The target is the KH-like domain of the GTPase Der from Chlorobium chlorochromatii.

Target sequence: QNVSTSQLNKFLEQTLAQVHPATKSGRELKIKYMTQLKSAWPVFGFFCNDPLLVQSNFRKFLENKLREAYNFEGVPISLRFLHKN

Starting minibinder sequence: SKKYLYEIVSDKKYKNPMDFAYDVIAAILQNVEEKDYPKYYGVFDTIMDKMEEAKEKGEKPSSVKVKMTEEVYELIKEAIKDSDISIKLVGN

Predicted structure:
């Protein structure tokens, strides 16, 4: 299933409104935008201020929401968090 | 390197200017190698800033003028050649 980049960024905005991925150090993970990357299987790039702030539970939350929103149940997908800034 | 003024144009109409920015970013990144992504971040930042400003003003553009080097321009032109987005030189 093809998902437009506009749909993906609306998904991102809505999903991030449900949670706040702040760290205890006061540094907050900020994801600027996302897009699907070129790959043989679905790979989603998240362009953020610091990929090291991405905790495993937050990564799993995003993966689950993507699978629910775009019917990827049982399909291998990958999330890439890429430094931008 | 010397930068020139280019215009990026979409055939689509956008109610939200940020969607134009997202379409440009995707059209480029889906056709270039990941190791080269940082070459484009300056262009992306400019487009994002201008579309955020357009949103604040209630404007709905389908084009944007961006300064970049000729090297970056040629890379973008090749990356988007089969898309709904085009780029052209508009000034020196």

All structures and effects on binding described here are computed rather than measured.

The first variant combines E34V and Y41P in the binder's second helix, and predicted affinity falls. In the starting design, binder E34 forms a salt bridge with target R80, while binder Y41 rests against target F47 and K84 and hydrogen-bonds to the backbone of H83. The variant cannot be placed reliably on the target, so its contacts are unknown. Valine removes the charge, and proline removes the ring and tends to disrupt helices, so either could be responsible. The starting design remains the current lead.

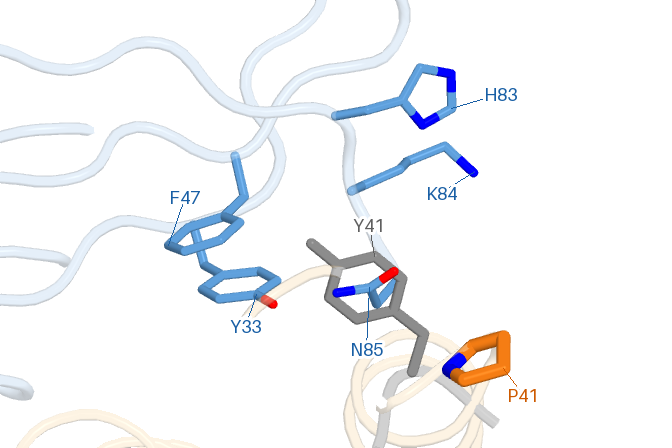
Binder swap Y41P, with the old side chain in gray, the new one in orange, and target Y33, F47, H83, K84 and N85 in blue. The close-ups each come from a single predicted structure, whose polar contacts are dashed; the description keeps to bonds found in a majority of the models.

With I25Y in the first helix and Y41W in the second, the design is expected to be a much weaker binder. In the current lead, I25 lies against target Y33, and Y41 fits beside target F47 and K84. Both replacements are bulkier and may crowd the interface, and tryptophan also lacks tyrosine's hydroxyl. No dependable model of the complex emerges to distinguish these possibilities, and neither swap is kept.

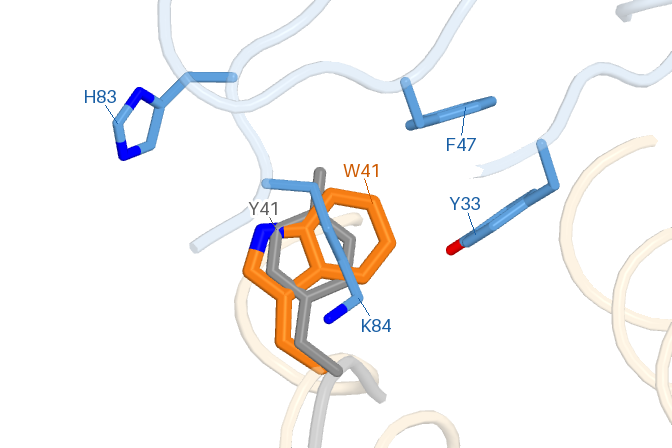
Binder swap Y41W beside target Y33, F47, H83 and K84.

The next variant pairs A26G in the first helix with M48F in the second, and predicted affinity rises sharply. Binder A26 sits against target T5, whereas glycine only grazes T5 and T35. Binder M48 hardly reaches target K32 and Y33, whereas phenylalanine settles against the Y33 ring. Elsewhere, binder D23 gains a hydrogen bond to the backbone of target S6, binder Y22 gains contact with that serine, and binder D19 forms a salt bridge with target K10. Glycine plausibly lets the first helix approach more closely while phenylalanine adds aromatic packing, although this variant cannot divide the credit. It becomes the current lead.

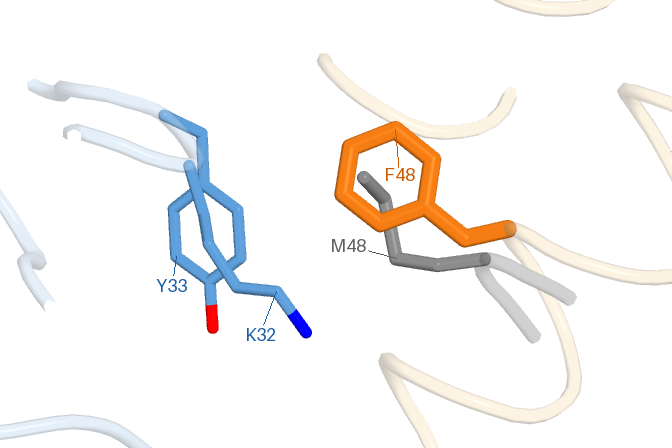
Binder swap M48F with target K32 and Y33.

Q30L, in the binder's first helix, improves predicted binding. The glutamine hydrogen-bonds to target T5, T35 and the backbone of Q36, and leucine trades these bonds for packing against Q36. A polar group must shed water to enter an interface, so the glutamine's bonds may do little more than repay that cost. The swap joins A26G and M48F in the current lead.

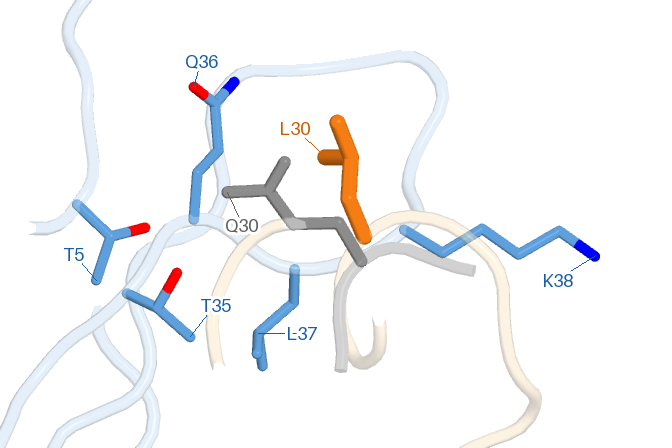
Binder swap Q30L among target T5, T35, Q36, L37 and K38.

Predicted binding is reduced when E34L in the second helix is combined with S63T in the second strand. Leucine at binder position 34 touches target L82 but gives up the salt bridge to R80. Binder I25 also loses contact with target Y33, and binder Y41 loses its bond to the backbone of target H83. Position 63 has no lasting contact with either side chain, which makes E34L the likelier cause. Both swaps are dropped.

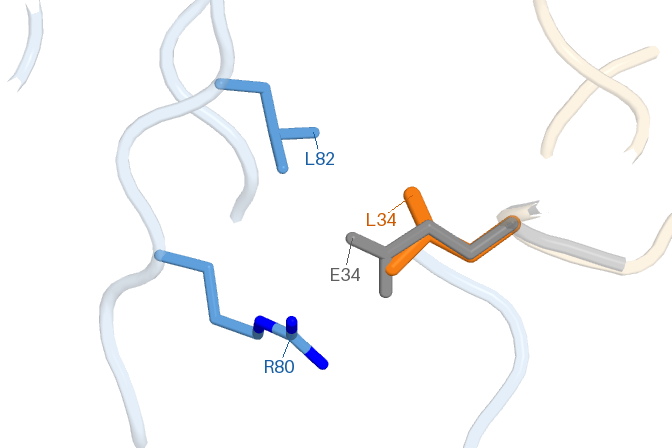
Binder swap E34L with target R80 and L82.

L29A shortens a side chain in the binder's first helix, and predicted affinity falls steeply. Leucine spans target T35 and F47, while alanine loses that packing and makes a backbone-to-backbone hydrogen bond with target K38. The helix appears to shift: binder I25 and L30 gain contact with target T35 and L37 respectively, but binder Y22 leaves target Y33, and binder D23 loses its bond to the backbone of target S6. The new contacts seem a poor substitute for leucine's hydrophobic bulk, and L29 stays.

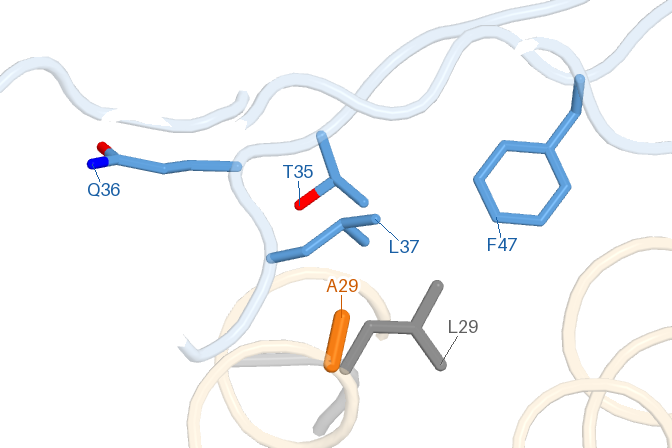
Binder swap L29A facing target T35, Q36, L37 and F47.

The L30R variant leaves predicted binding essentially unchanged. Like leucine, arginine lies along target Q36, probably using the hydrocarbon part of its side chain, and it adds a hydrogen bond to the backbone of target V3. An extra hydrogen bond therefore need not bring a net gain. The current lead keeps L30.

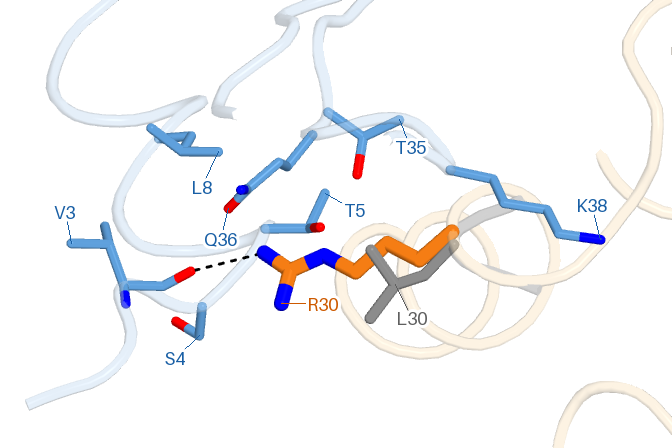
Binder swap L30R with nearby target residues, including V3, T5, T35 and Q36.

Combining L29A with Y41S gives what is expected to be a far weaker binder. Binder A29 still touches target T35, but both swapped positions lose target F47. Serine hydrogen-bonds to target N85 in place of the tyrosine's contacts with H83 and K84. Binder F44 now meets target F47, apparently without making up the loss. Because L29A is very damaging alone, the separate cost of Y41S is unknown. Neither swap is carried forward.

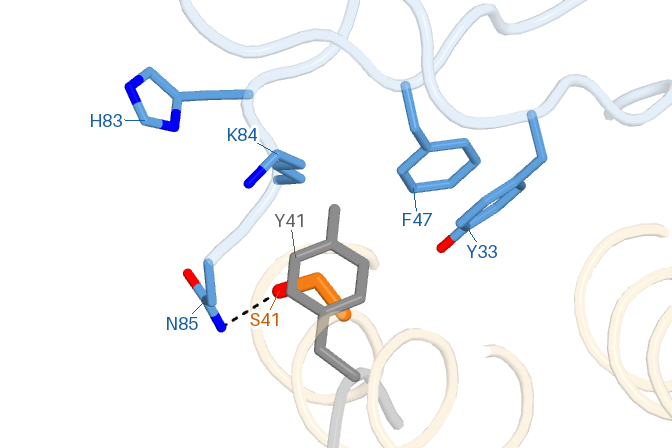
Binder swap Y41S near target Y33, F47, H83, K84 and N85.

With Y22E in the binder's first helix, predicted binding is greatly reduced. The tyrosine covers a patch formed by target T5, S6, N9 and Y33, bridging a helix and a strand of the target. Glutamate offers less surface and a charge that is costly to bury. This is a likely explanation, but the variant's placement is too uncertain to show its contacts. Y22 is retained.

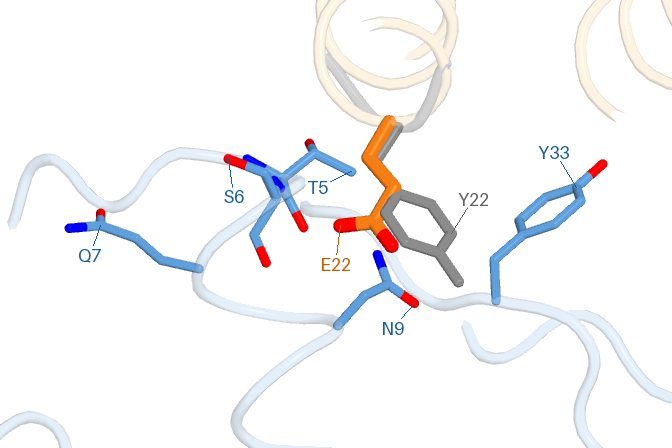
Binder swap Y22E, laid onto the earlier design's pose, with target T5, S6, Q7, N9 and Y33.

G26S puts a small side chain back into the first helix, and predicted affinity falls a long way. Serine presses on target T5, as the original alanine does. Meanwhile, binder D23 loses its hydrogen bonds to target S6, and binder Y22 loses contact with target Y33. The bond from D23 to the S6 backbone is absent with both alanine and serine, which suggests that even a small side chain here props the helix away from the target. Glycine stays.

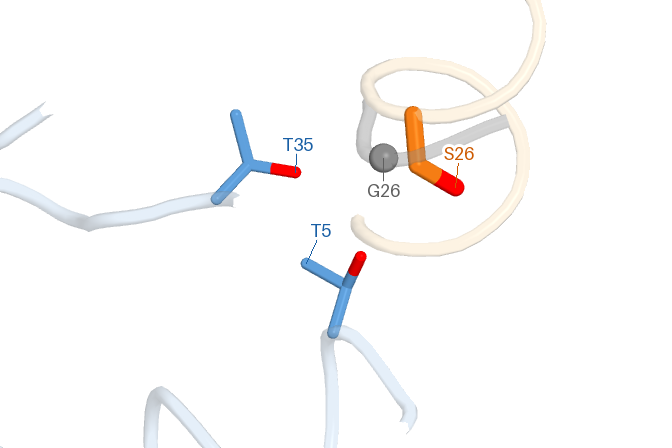
Binder swap G26S next to target T5 and T35.

One helical turn away, D23T greatly reduces predicted binding. The binder's aspartate hydrogen-bonds to both the backbone and the side chain of target S6, near the start of a target helix, where exposed backbone NH groups often favor a negative charge. Threonine is neutral and branched and probably cannot reproduce this arrangement, though the modelling yields no trustworthy complex in which to check. The current lead keeps D23.

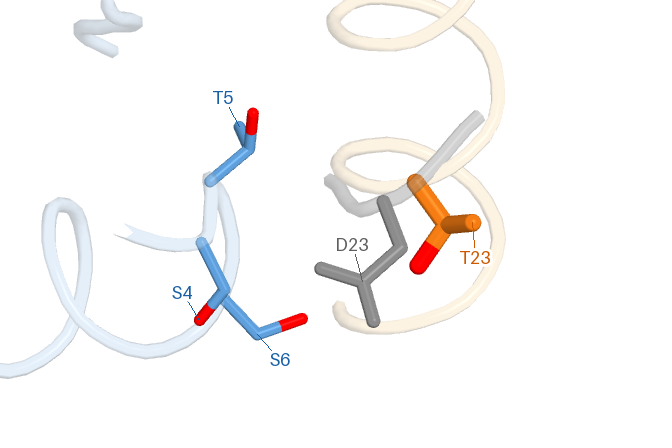
Binder swap D23T with target S4, T5 and S6.

A variant carrying L29A and the second-helix swap A54V is expected to be a much weaker binder. Binder A29 again exchanges packing against target T35 and F47 for a backbone bond to K38. Binder Y37 also leaves target F47 and bonds to the K38 backbone. Position 54 makes no steady contact as either alanine or valine, so the missing leucine is enough to explain the result. Both swaps are discarded.

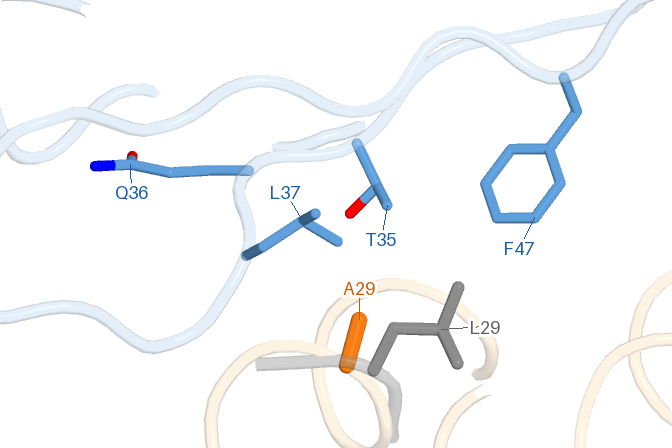
Binder swap L29A, from the variant with A54V, beside target T35, Q36, L37 and F47.

When L29A is paired with E34L, predicted affinity falls sharply. Binder A29 keeps target T35 but no longer reaches F47, and binder L34 touches target L82 instead of pairing with R80. Binder Y37 loses its own contact with L82, and binder I25 loses target Y33. The new leucine may thus merely replace an existing hydrophobic contact, at the price of a salt bridge. The current lead stands.

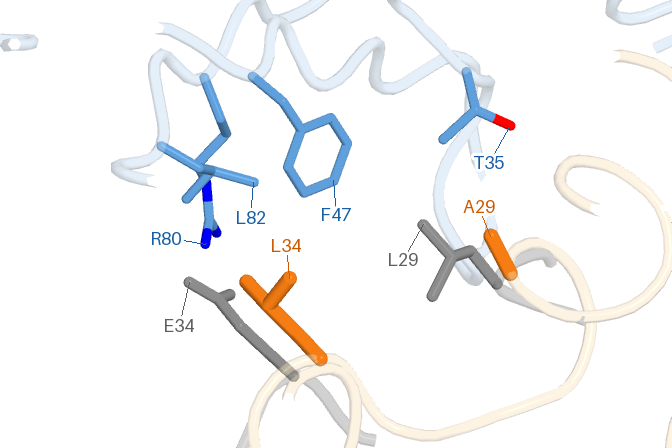
Binder swaps L29A and E34L with target T35, F47, R80 and L82.

Predicted binding is reduced by L30E in the first helix. Where leucine rests against target Q36, glutamate only brushes T5, T35, Q36, L37 and K38, forming no salt bridge with the lysine. Binder Y41 also loses its bond to the backbone of target H83. Since arginine is tolerated here, the trouble is probably a negative charge left without a partner. The swap is not kept.

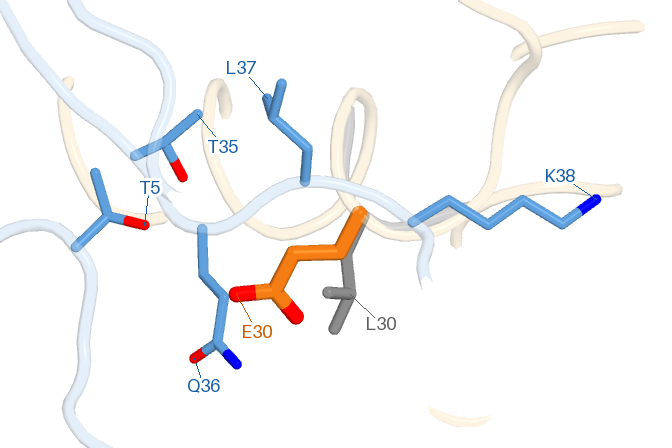
Binder swap L30E among target T5, T35, Q36, L37 and K38.

At the same position, L30T leaves predicted affinity about level. Threonine replaces leucine's packing against target Q36 with a hydrogen bond to that residue's backbone. The two ways of engaging Q36 appear roughly equivalent, so this site does not strictly need a hydrophobic residue. Leucine remains in the current lead.

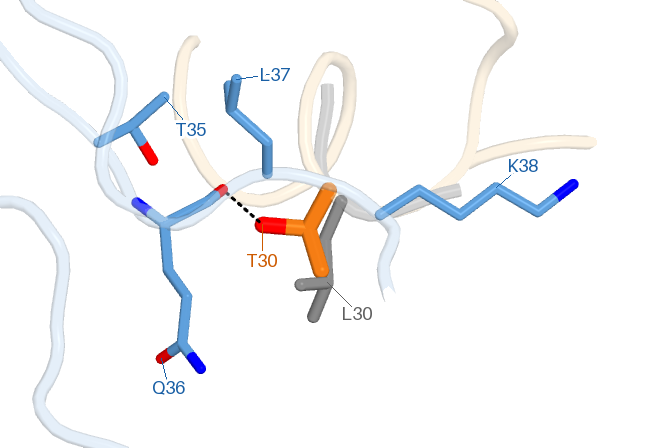
Binder swap L30T with target T35, Q36, L37 and K38.

With D11E in a binder loop and Y73F in the third helix, predicted binding is effectively unchanged. Neither position holds a lasting contact with the target before or after, and both swaps are chemically conservative, which fits the lack of effect. They are not adopted.

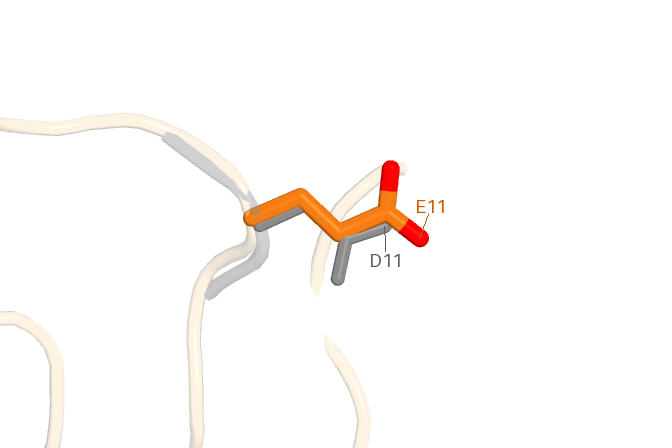
Binder swap D11E, with no target residue close enough to be drawn.

L29A together with S63T makes predicted affinity fall markedly. Binder position 63 still has no steady contact, while A29 gives up target T35 and F47 for the backbone bond to K38. As with L29A alone, binder Y22 leaves target Y33, and binder D23 loses the backbone of target S6. The resemblance points to L29A as the cause, and the variant is set aside.

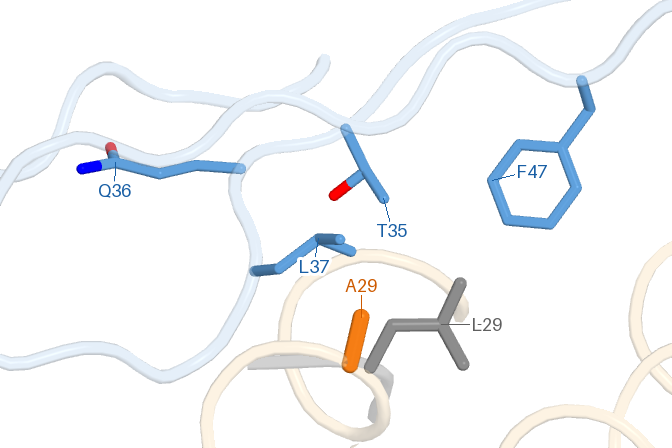
Binder swap L29A, from the variant with S63T, facing target T35, Q36, L37 and F47.

The best design overall carries A26G, M48F and Q30L. Its interface is modelled with confidence, and it is expected to be a much stronger binder than the starting design.

Final sequence: SKKYLYEIVSDKKYKNPMDFAYDVIGAILLNVEEKDYPKYYGVFDTIFDKMEEAKEKGEKPSSVKVKMTEEVYELIKEAIKDSDISIKLVGN

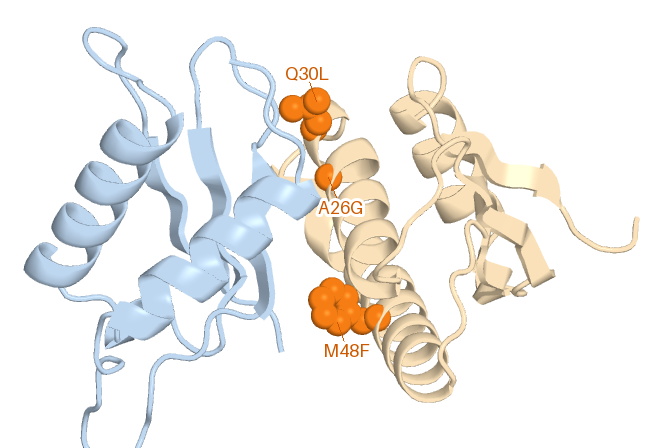
The whole final complex, with the target in pale blue, the binder in pale orange, and the side chains that differ from the start as orange spheres.

The predictions favor a binder whose first helix sits close to the target. They call for an aromatic residue at binder position 22 to cover target T5, S6, N9 and Y33, aspartate at 23 to hydrogen-bond with target S6, and glycine at 26, apparently to leave room for target T5. Binder I25 adds contact with target Y33, and position 29 needs leucine's hydrophobic reach to target T35 and F47. Binder position 30 is more permissive: leucine, arginine and threonine fare similarly, while glutamine and glutamate fare worse.

On the second helix, the favored design places Y37 and Y41 against target F47 and F48 against target Y33, although the separate contributions of these rings are not isolated. Acidic residues in and just before this helix meet the target's positive charges: binder E33 pairs with target K38, binder E34 with target R80, and binder D45 with target K32 and K84. The predictions argue most clearly against shrinking binder L29, adding a side chain at 26, putting glutamate at 22 or putting threonine at 23. Replacing binder I25, E34 or Y41 also looks unfavorable, though that evidence comes only from paired swaps.